# An antibody Fv against an Spx/MgsR family regulator

A tryptophan lies midway along a helix of an Spx/MgsR family transcriptional regulator from Gammaproteobacteria, with basic residues on one side and a glutamate and glutamines on the other. This regulator is the target for a ranked series of antibody Fv variants. Every structure and binding outcome described here is a computational prediction, and none comes from an assay.

Target sequence: MQSFLYGIPNCDTVRKARTWLEQAQIPYTFYDIRTQGLSADLIQTWIALFGWQALVNKRSTTWRQLTDAQKADLNEQTLIPLLIEYPTLLKRPLYQDTQGGLLGFQAQQWQAYFANHQEKHPSI

Starting Fv: VH: EVQLVQSGAEVKKPGSSVKVSCKASGYTSTLAAYSWVRQAPGQGLEWMGVINTVIDKTNYAQKFQGRVTITADESTSTAYMELSSLRSEDTAVYYCARHDLLSDTGRPYWGQGTLVTVSS VL: NFMLTQPHSVSESPGKTVTISCTRSSGNIGDSTVQWYQQRPGSAPTTVIYENKNRPSGVPDRFSGSIDSSSNSASLTISGLKTEDEADYYCQSYDNSVGTFVFGGGTKLTVL

Co-folded model of the target and the binder:
Amino acid sequence: MQSFLYGIPNCDTVRKARTWLEQAQIPYTFYDIRTQGLSADLIQTWIALFGWQALVNKRSTTWRQLTDAQKADLNEQTLIPLLIEYPTLLKRPLYQDTQGGLLGFQAQQWQAYFANHQEKHPSI
Amino acid sequence: EVQLVQSGAEVKKPGSSVKVSCKASGYTSTLAAYSWVRQAPGQGLEWMGVINTVIDKTNYAQKFQGRVTITADESTSTAYMELSSLRSEDTAVYYCARHDLLSDTGRPYWGQGTLVTVSS
Amino acid sequence: NFMLTQPHSVSESPGKTVTISCTRSSGNIGDSTVQWYQQRPGSAPTTVIYENKNRPSGVPDRFSGSIDSSSNSASLTISGLKTEDEADYYCQSYDNSVGTFVFGGGTKLTVL
Repeated sequence: MQSFLYGIPNCDTVRKARTWLEQAQIPYTFYDIRTQGLSADLIQTWIALFGWQALVNKRSTTWRQLTDAQKADLNEQTLIPLLIEYPTLLKRPLYQDTQGGLLGFQAQQWQAYFANHQEKHPSI
Repeated sequence: EVQLVQSGAEVKKPGSSVKVSCKASGYTSTLAAYSWVRQAPGQGLEWMGVINTVIDKTNYAQKFQGRVTITADESTSTAYMELSSLRSEDTAVYYCARHDLLSDTGRPYWGQGTLVTVSS
Repeated sequence: NFMLTQPHSVSESPGKTVTISCTRSSGNIGDSTVQWYQQRPGSAPTTVIYENKNRPSGVPDRFSGSIDSSSNSASLTISGLKTEDEADYYCQSYDNSVGTFVFGGGTKLTVL
């Protein structure tokens, strides 16, 4: 129980990722970022994994509502309180296990990730 | 276009085993999950198990644990389901369903089904 | 470790709307995704809804899927019923506690 999928339940790409993980028999615990919130420690872990710029959902309403000064002030430290206050600013889905993580659902990227983290060679 | 073609119907005696094949053709990769589902006459669909061919991981329904073995041969793009210690209640149509792990959709494709009849 | 309960049968006239329910016995319907399969007599099942509400290419938009957390159920709705819709319909979900797929008992749709 050390793998999590972070997102919003009704988001299309989150549903695609959930179905894909189920079909691939990859365990996950779903984490609803809006109802359960985000902690600074969790966000710091993700910044280390992906870099802070990759975490920002620039298609979100929240991003479009940020001022030019707020956008110019974004960095590793200033992003944390923004994500805590506005979880929908997070790019999703975000998958995390003990080996690393994935950000945004794409089947080929996700398949390659799990193939590389499992020692068994997939039959080609 | 993916097609799943299963092996032909079989008649088996109680206590024996059956091995059903499911060959994927078209522009398919071996990077897939294959589920096996059966349907007894007049009954609903019953999930038996699955194989993820990329990480070589299987999972079986508890009812079939110890009697079912699901395997795949990547060189022929073929999945197999073997059910042992057959009984008359194992008479059913056996379906394979394939989920392409390189596709962004969660839609499986189904084989045509294989009738296995267990009679004395 | 849950069951999915569907009505055994439903019937309705051509042109009308029918809804087939799929109720999860324990845990939350939203914990996993729901698929819907159509099976005509003598044929293999085909997917009509996947990922709760998505239609595969070739499935008419009169087929729709939904989730209702308050009743702990999924629904397949078929509007503008046609005689060719007469089939058995199965819902399917995933038990993430044991990694298994679960099918509903199936619903026979009769179009009168």

Antibody residues carry the prefix VH or VL and are numbered sequentially along each chain. Residues without a prefix belong to the target. Each round is compared with the parent sequence, the best design up to that point.

## Round 1: VL N52E

VL N52E, compared with the parent sequence, is predicted to preserve affinity for the target. VL N52 in CDR-L2 rests against target R15, whereas the glutamate only grazes that arginine and forms no salt bridge despite its complementary charge. New contacts appear elsewhere with target K16 and Y28, but bring no net benefit. The parent sequence stands.

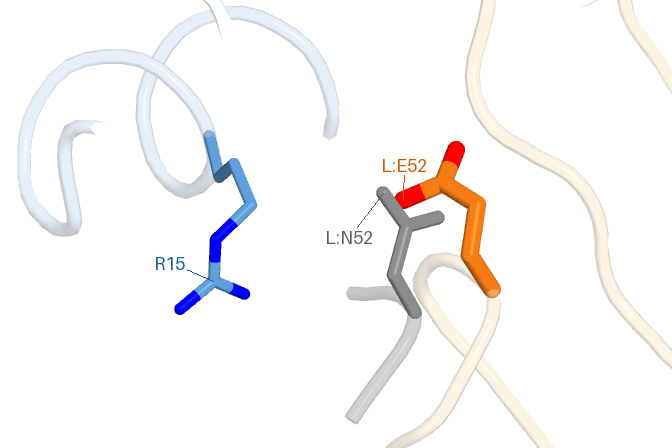
VL N52E beside target R15, with the old side chain in gray, the new one in orange and the target in blue. The close-ups each come from a single predicted structure, whose polar contacts are dashed; the description keeps to bonds found in a majority of the models.

## Round 2: VL S32R/E51Y

Judged against the parent sequence, VL S32R/E51Y confers greatly diminished predicted binding. VL S32 in CDR-L1 lies at the fringe of target R18 and E22, while VL E51 in CDR-L2 makes a backbone hydrogen bond to R15 and lies against K16 and T19. The variant cannot be placed reliably on the target. Added bulk and a more positive charge may suit this basic stretch poorly, but neither mutation can be blamed alone. Both are dropped.

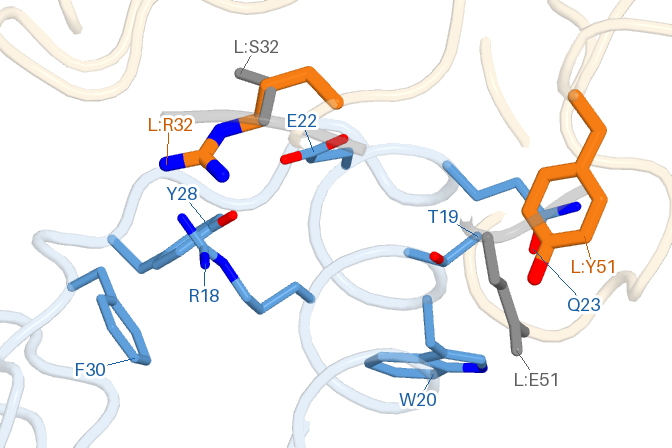
VL S32R/E51Y with target residues including R18, T19, E22 and Y28.

## Round 3: VH A33R

In the VH A33R variant, modelled recognition of the target is far poorer than in the parent sequence. The CDR-H1 alanine just reaches target Q23, and no dependable complex emerges with arginine. A long, charged side chain probably lacks room where a methyl group fits. Alanine stays.

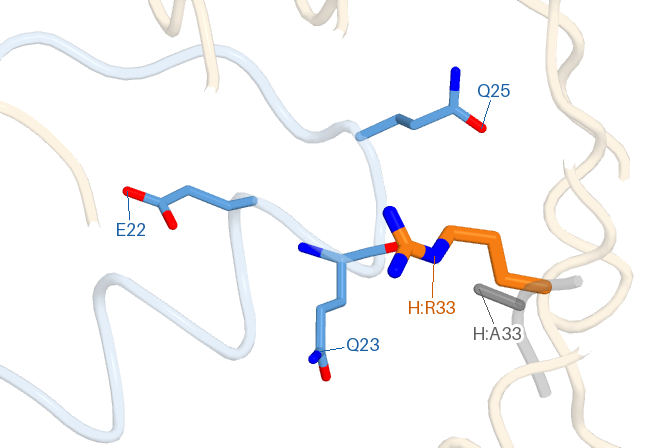
VH A33R with target E22, Q23 and Q25.

## Round 4: VH I55E/L101Q

Predicted binding with VH I55E/L101Q worsens sharply. In the parent, VH I55 in CDR-H2 leans on target Q118, and VH L101 in CDR-H3 makes a backbone hydrogen bond to W20 while nestling against A24 and Q111. The variant's binding geometry is uncertain. A polar amide may be a poor substitute for leucine in this partly nonpolar recess, although the paired mutation prevents a firm assignment. Neither is kept.

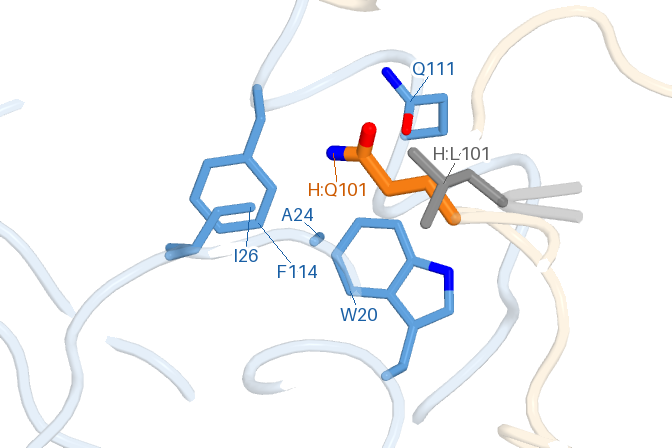
VH L101Q, laid onto the parent's pose, among target W20, A24, I26, Q111 and F114.

## Round 5: VL G99S

VL G99S is predicted to enhance affinity relative to the parent sequence. The CDR-L3 glycine makes a backbone hydrogen bond to target Q25, which the serine only brushes in this model. Elsewhere, VL E51 gains a salt bridge with target K16. The local contacts do not explain the improvement, though serine might restrain a flexible loop. The mutation is carried forward.

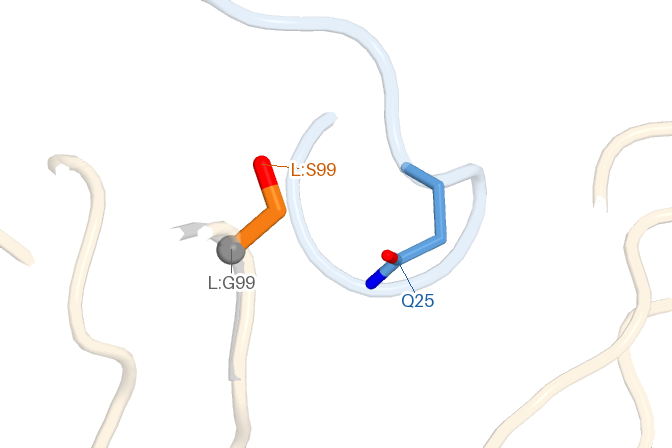
VL G99S next to target Q25.

## Round 6: VH T105E

Against the parent sequence, VH T105E confers essentially no change in computed binding. Neither side chain at this CDR-H3 position holds a steady contact with the target, so the added charge has no evident partner. Threonine remains.

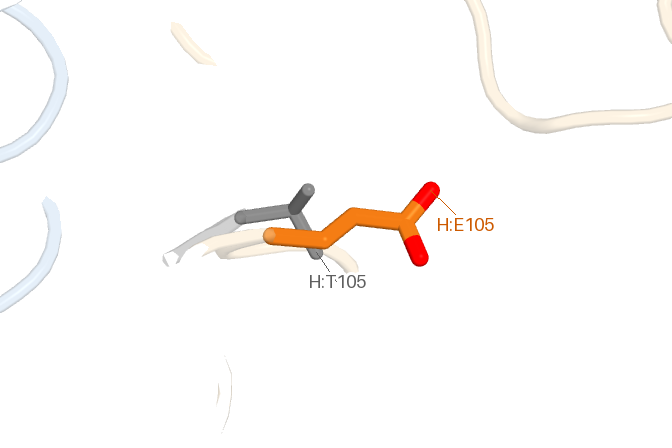
VH T105E, with no target residue near enough to be drawn.

## Round 7: VH H99F

In the VH H99F variant, predicted recognition is improved over the parent sequence. The CDR-H3 histidine lies against target Q23 and hydrogen-bonds to it. Phenylalanine gives up that bond but spans both Q23 and W20. Nearby, VH D104 gains a backbone hydrogen bond to target K16, and VH G106 loses one to Q23. Contact between the nonpolar ring and the tryptophan plausibly outweighs the lost polar bonds. The mutation joins the parent sequence.

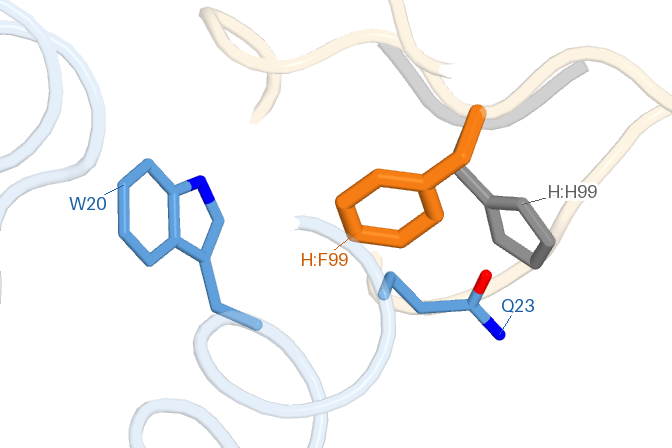
VH H99F with target W20 and Q23.

## Round 8: VL S32K/N96S

Binding with VL S32K/N96S is expected to worsen. Where serine scarcely reaches the target, VL K32 lies along E22 and Y28 and hydrogen-bonds to the Y28 backbone. VL position 96 in CDR-L3 stays at the edge of Y28 with either residue. However, target Q25 loses its packing with VH K57 and a backbone hydrogen bond from VL S99, which the current parent does make. Those losses may outweigh the gains, and the pair is discarded.

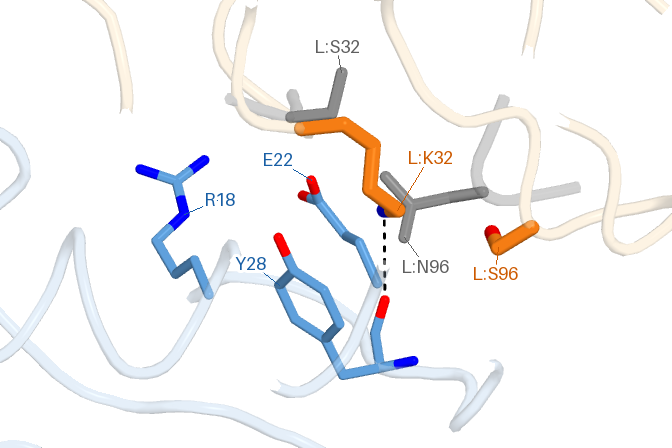
VL S32K/N96S with target R18, E22 and Y28.

## Round 9: VL Y94D

VL Y94D, compared with the parent sequence, is predicted to reduce affinity severely. The CDR-L3 tyrosine rests on target E22, and the aspartate variant yields no trustworthy arrangement of the complex. The likely cost is twofold: an aromatic surface disappears, and a negative charge arrives beside a glutamate. Tyrosine is retained.

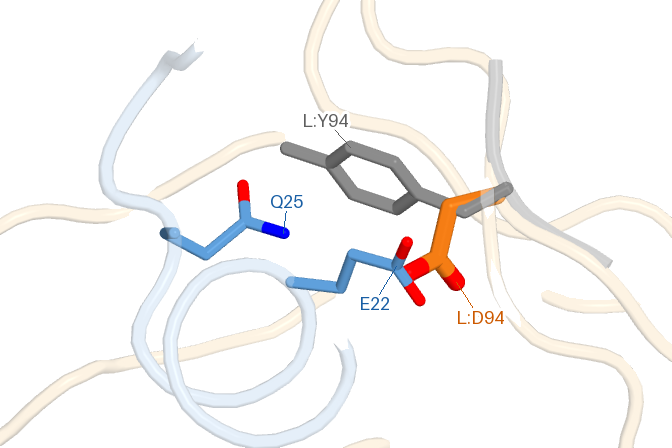
VL Y94D, laid onto the parent's pose, with target E22 and Q25.

## Round 10: VH I55R

Judged against the parent sequence, VH I55R leaves predicted binding about the same. In this parent the isoleucine only skims target A24, F114 and A115. Arginine adds a hydrogen bond to Q118, but VH K57 loses both its packing and its hydrogen bond with Q25. The effects may cancel, and isoleucine stays.

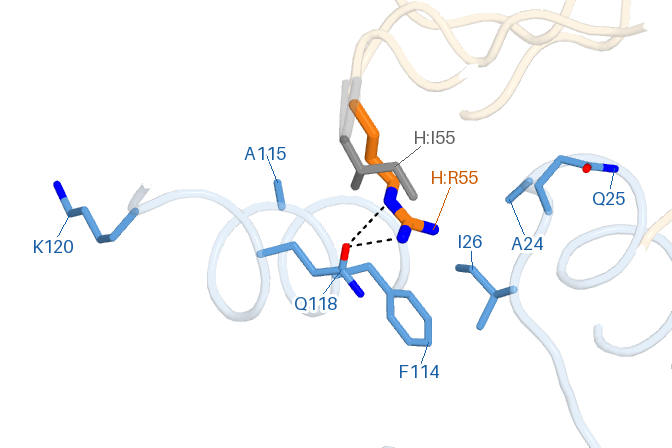
VH I55R among target residues including A24, Q25, F114, A115 and Q118.

## Round 11: VH V54G

In the VH V54G variant, computed recognition is better than in the parent sequence. The CDR-H2 valine sits against target Q111 and A115, whereas glycine makes a backbone hydrogen bond to Q111. Removing the branched side chain may let the loop settle more comfortably against this helix. The mutation is adopted.

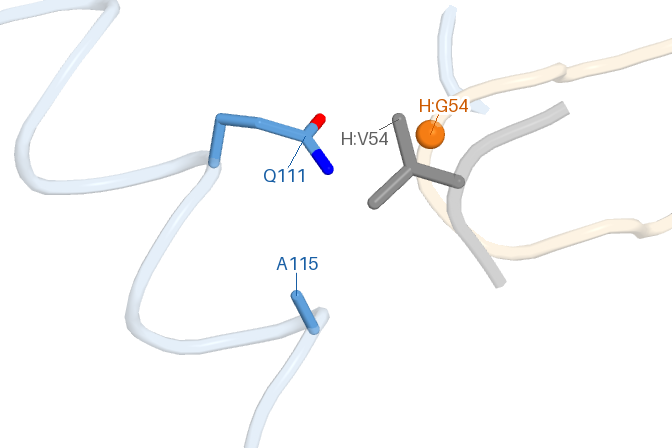
VH V54G with target Q111 and A115.

## Round 12: VH K57Q

Predicted binding with VH K57Q holds. The CDR-H2 lysine lies against target Q25 and hydrogen-bonds to its backbone, while glutamine makes only glancing contact with Q25 and K120. VL S99 also loses its bond to Q25. These contacts thus appear dispensable, which weakens them as a sole explanation for round 8. The parent sequence is unchanged.

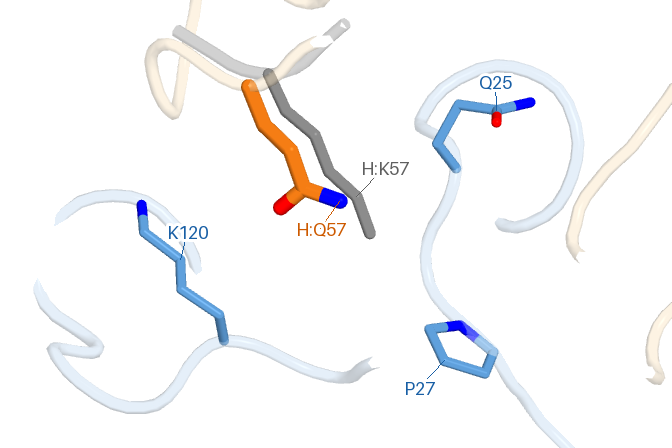
VH K57Q with target Q25, P27 and K120.

## Round 13: VL S32Y

VL S32Y is predicted to preserve the affinity of the parent sequence. Unlike the marginally engaged serine, tyrosine covers target E22 and Y28 and hydrogen-bonds to the Y28 backbone. VL N96 also gains a bond to that backbone, while VH K57 loses its packing with Q25. As with lysine, a longer reach here brings no evident advantage. Serine remains.

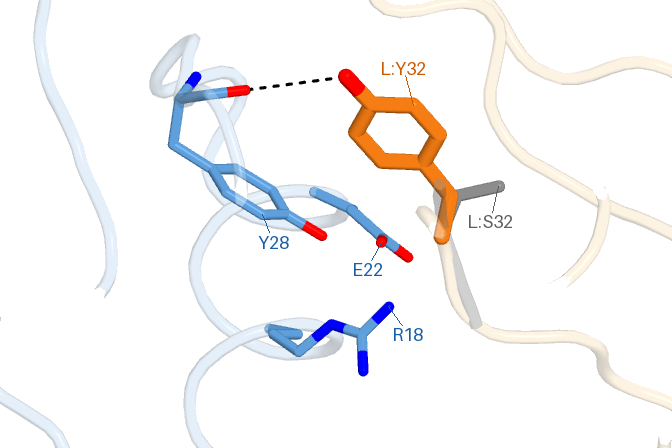
VL S32Y with target R18, E22 and Y28.

## Round 14: VL S32A

Relative to the parent sequence, VL S32A confers no appreciable change in modelled binding. Alanine, like serine, stays on the margin of target R18, E22 and Y28, suggesting that the hydroxyl contributes little. The mutation is not carried forward.

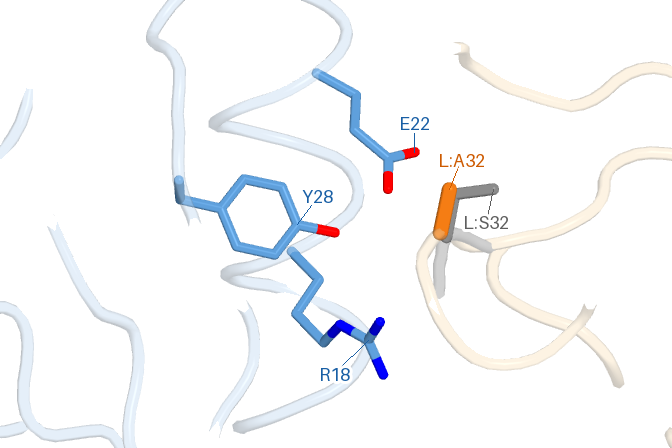
VL S32A near target R18, E22 and Y28.

## Round 15: VH I55N/L101V

In the VH I55N/L101V variant, predicted recognition is far poorer than in the parent sequence. VH I55 now rests on target F114 and Q118, whereas asparagine makes only faint contacts. VH V101 keeps the backbone hydrogen bond to W20, but lies against Q111 instead of W20 and A24. VH K57 also loses its packing with Q25.

Because VH position 55 tolerates arginine, and both pairs that replace VH L101 fare badly, loss of the leucine is the likelier cause, though no variant isolates it. Both mutations are dropped.

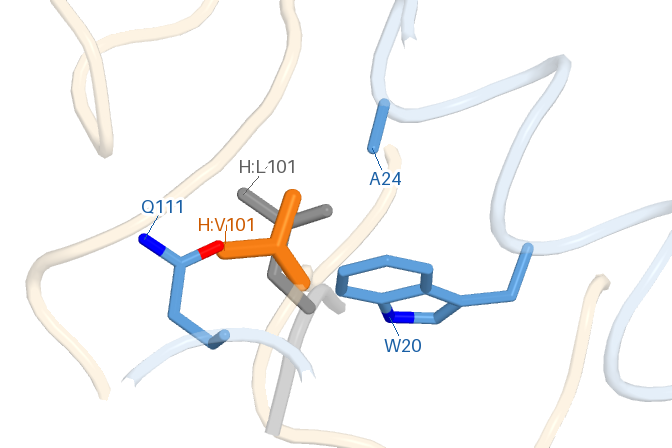
VH L101V with target W20, A24 and Q111.

## Round 16: VL T33N/E51D

Computed binding with VL T33N/E51D holds. VL T33 in CDR-L1 lies against target R18 and E22 and hydrogen-bonds to T19 and E22. Asparagine keeps a bond to T19 but otherwise turns to R15. VL D51 retains the glutamate's contacts with R15 and adds a hydrogen bond to T19, while losing the K16 salt bridge. Elsewhere, VH F99 gains contact with T19 and VH D104 loses its backbone bond to K16. One polar network seems to substitute for another, and the parent sequence stands.

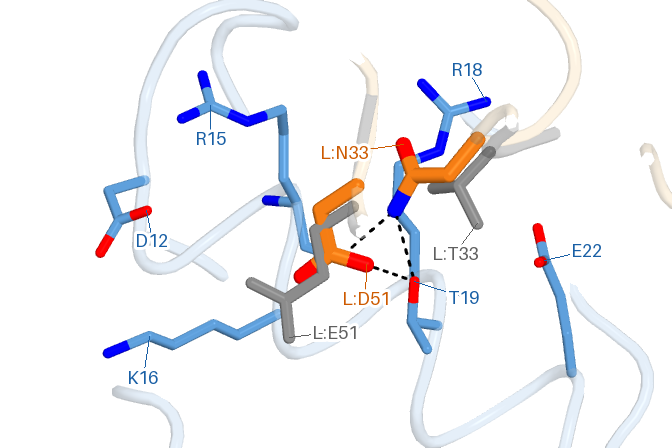
VL T33N/E51D with target D12, R15, K16, R18, T19 and E22.

## Round 17: VH L31I/T105Q

VH L31I/T105Q, compared with the parent sequence, is predicted to enhance affinity. VH position 31 in CDR-H1 contacts target Q111 with either side chain, and VH position 105 remains at the edge of K16. The differences lie elsewhere: VH I55 gains packing with A115 and VH F99 with T19, while VH G54 loses its bond to Q111. A small reseating of the loops may be responsible, but neither mutation can take individual credit. Both are kept.

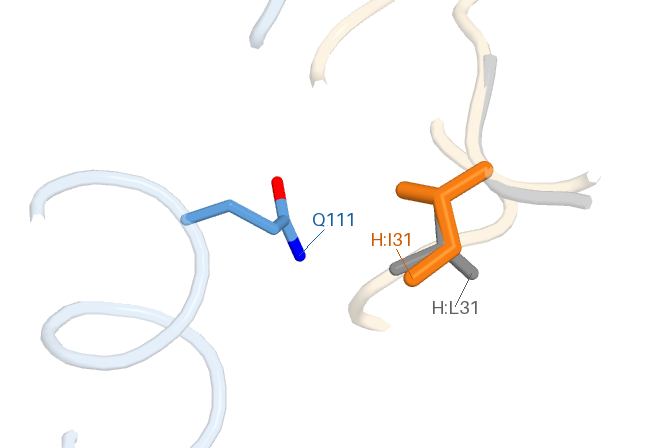
VH L31I beside target Q111.

## The best design

The best design carries VH L31I/V54G/H99F/T105Q and VL G99S. Its predicted binding is far better than that of the starting Fv, and its interface is modelled with confidence.

Final Fv: VH: EVQLVQSGAEVKKPGSSVKVSCKASGYTSTIAAYSWVRQAPGQGLEWMGVINTGIDKTNYAQKFQGRVTITADESTSTAYMELSSLRSEDTAVYYCARFDLLSDQGRPYWGQGTLVTVSS VL: NFMLTQPHSVSESPGKTVTISCTRSSGNIGDSTVQWYQQRPGSAPTTVIYENKNRPSGVPDRFSGSIDSSSNSASLTISGLKTEDEADYYCQSYDNSVSTFVFGGGTKLTVL

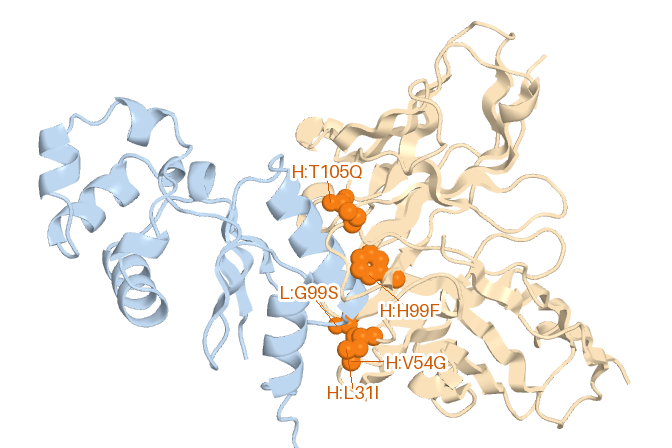
The whole final complex, with the target in pale blue, the Fv in pale orange and side chains that differ from the start as orange spheres.

## What this target wants from a binder

The predictions favor nonpolar side chains around target W20: phenylalanine at VH 99, spanning T19, W20 and Q23, and probably leucine at VH 101, reaching W20 and A24. Beside them, the aromatic rings of VL Y94 and VL F101 cover target E22. Small residues are favored at close approaches, with alanine at VH 33, glycine at VH 54 and serine rather than glycine at VL 99. Isoleucine at VH 31 and glutamine at VH 105 are favored as a pair.

The surrounding polar contacts appear more adaptable. VL 33 and VL 51 suit compact hydrogen-bonding residues along the helix from target R15 to E22, with an acid at VL 51 in every tolerated variant. CDR-H2 and CDR-L3 enclose target Q25, though some of their bonds can be spared.

The predictions argue against arginine at VH 33, aspartate at VL 94, a bulky basic residue at VL 32 combined with an aromatic one at VL 51, and polar substitution at VH 55 combined with loss of VH L101. Extra contacts at the rim, with target Y28 or Q118, bring no predicted gain in affinity in these variants.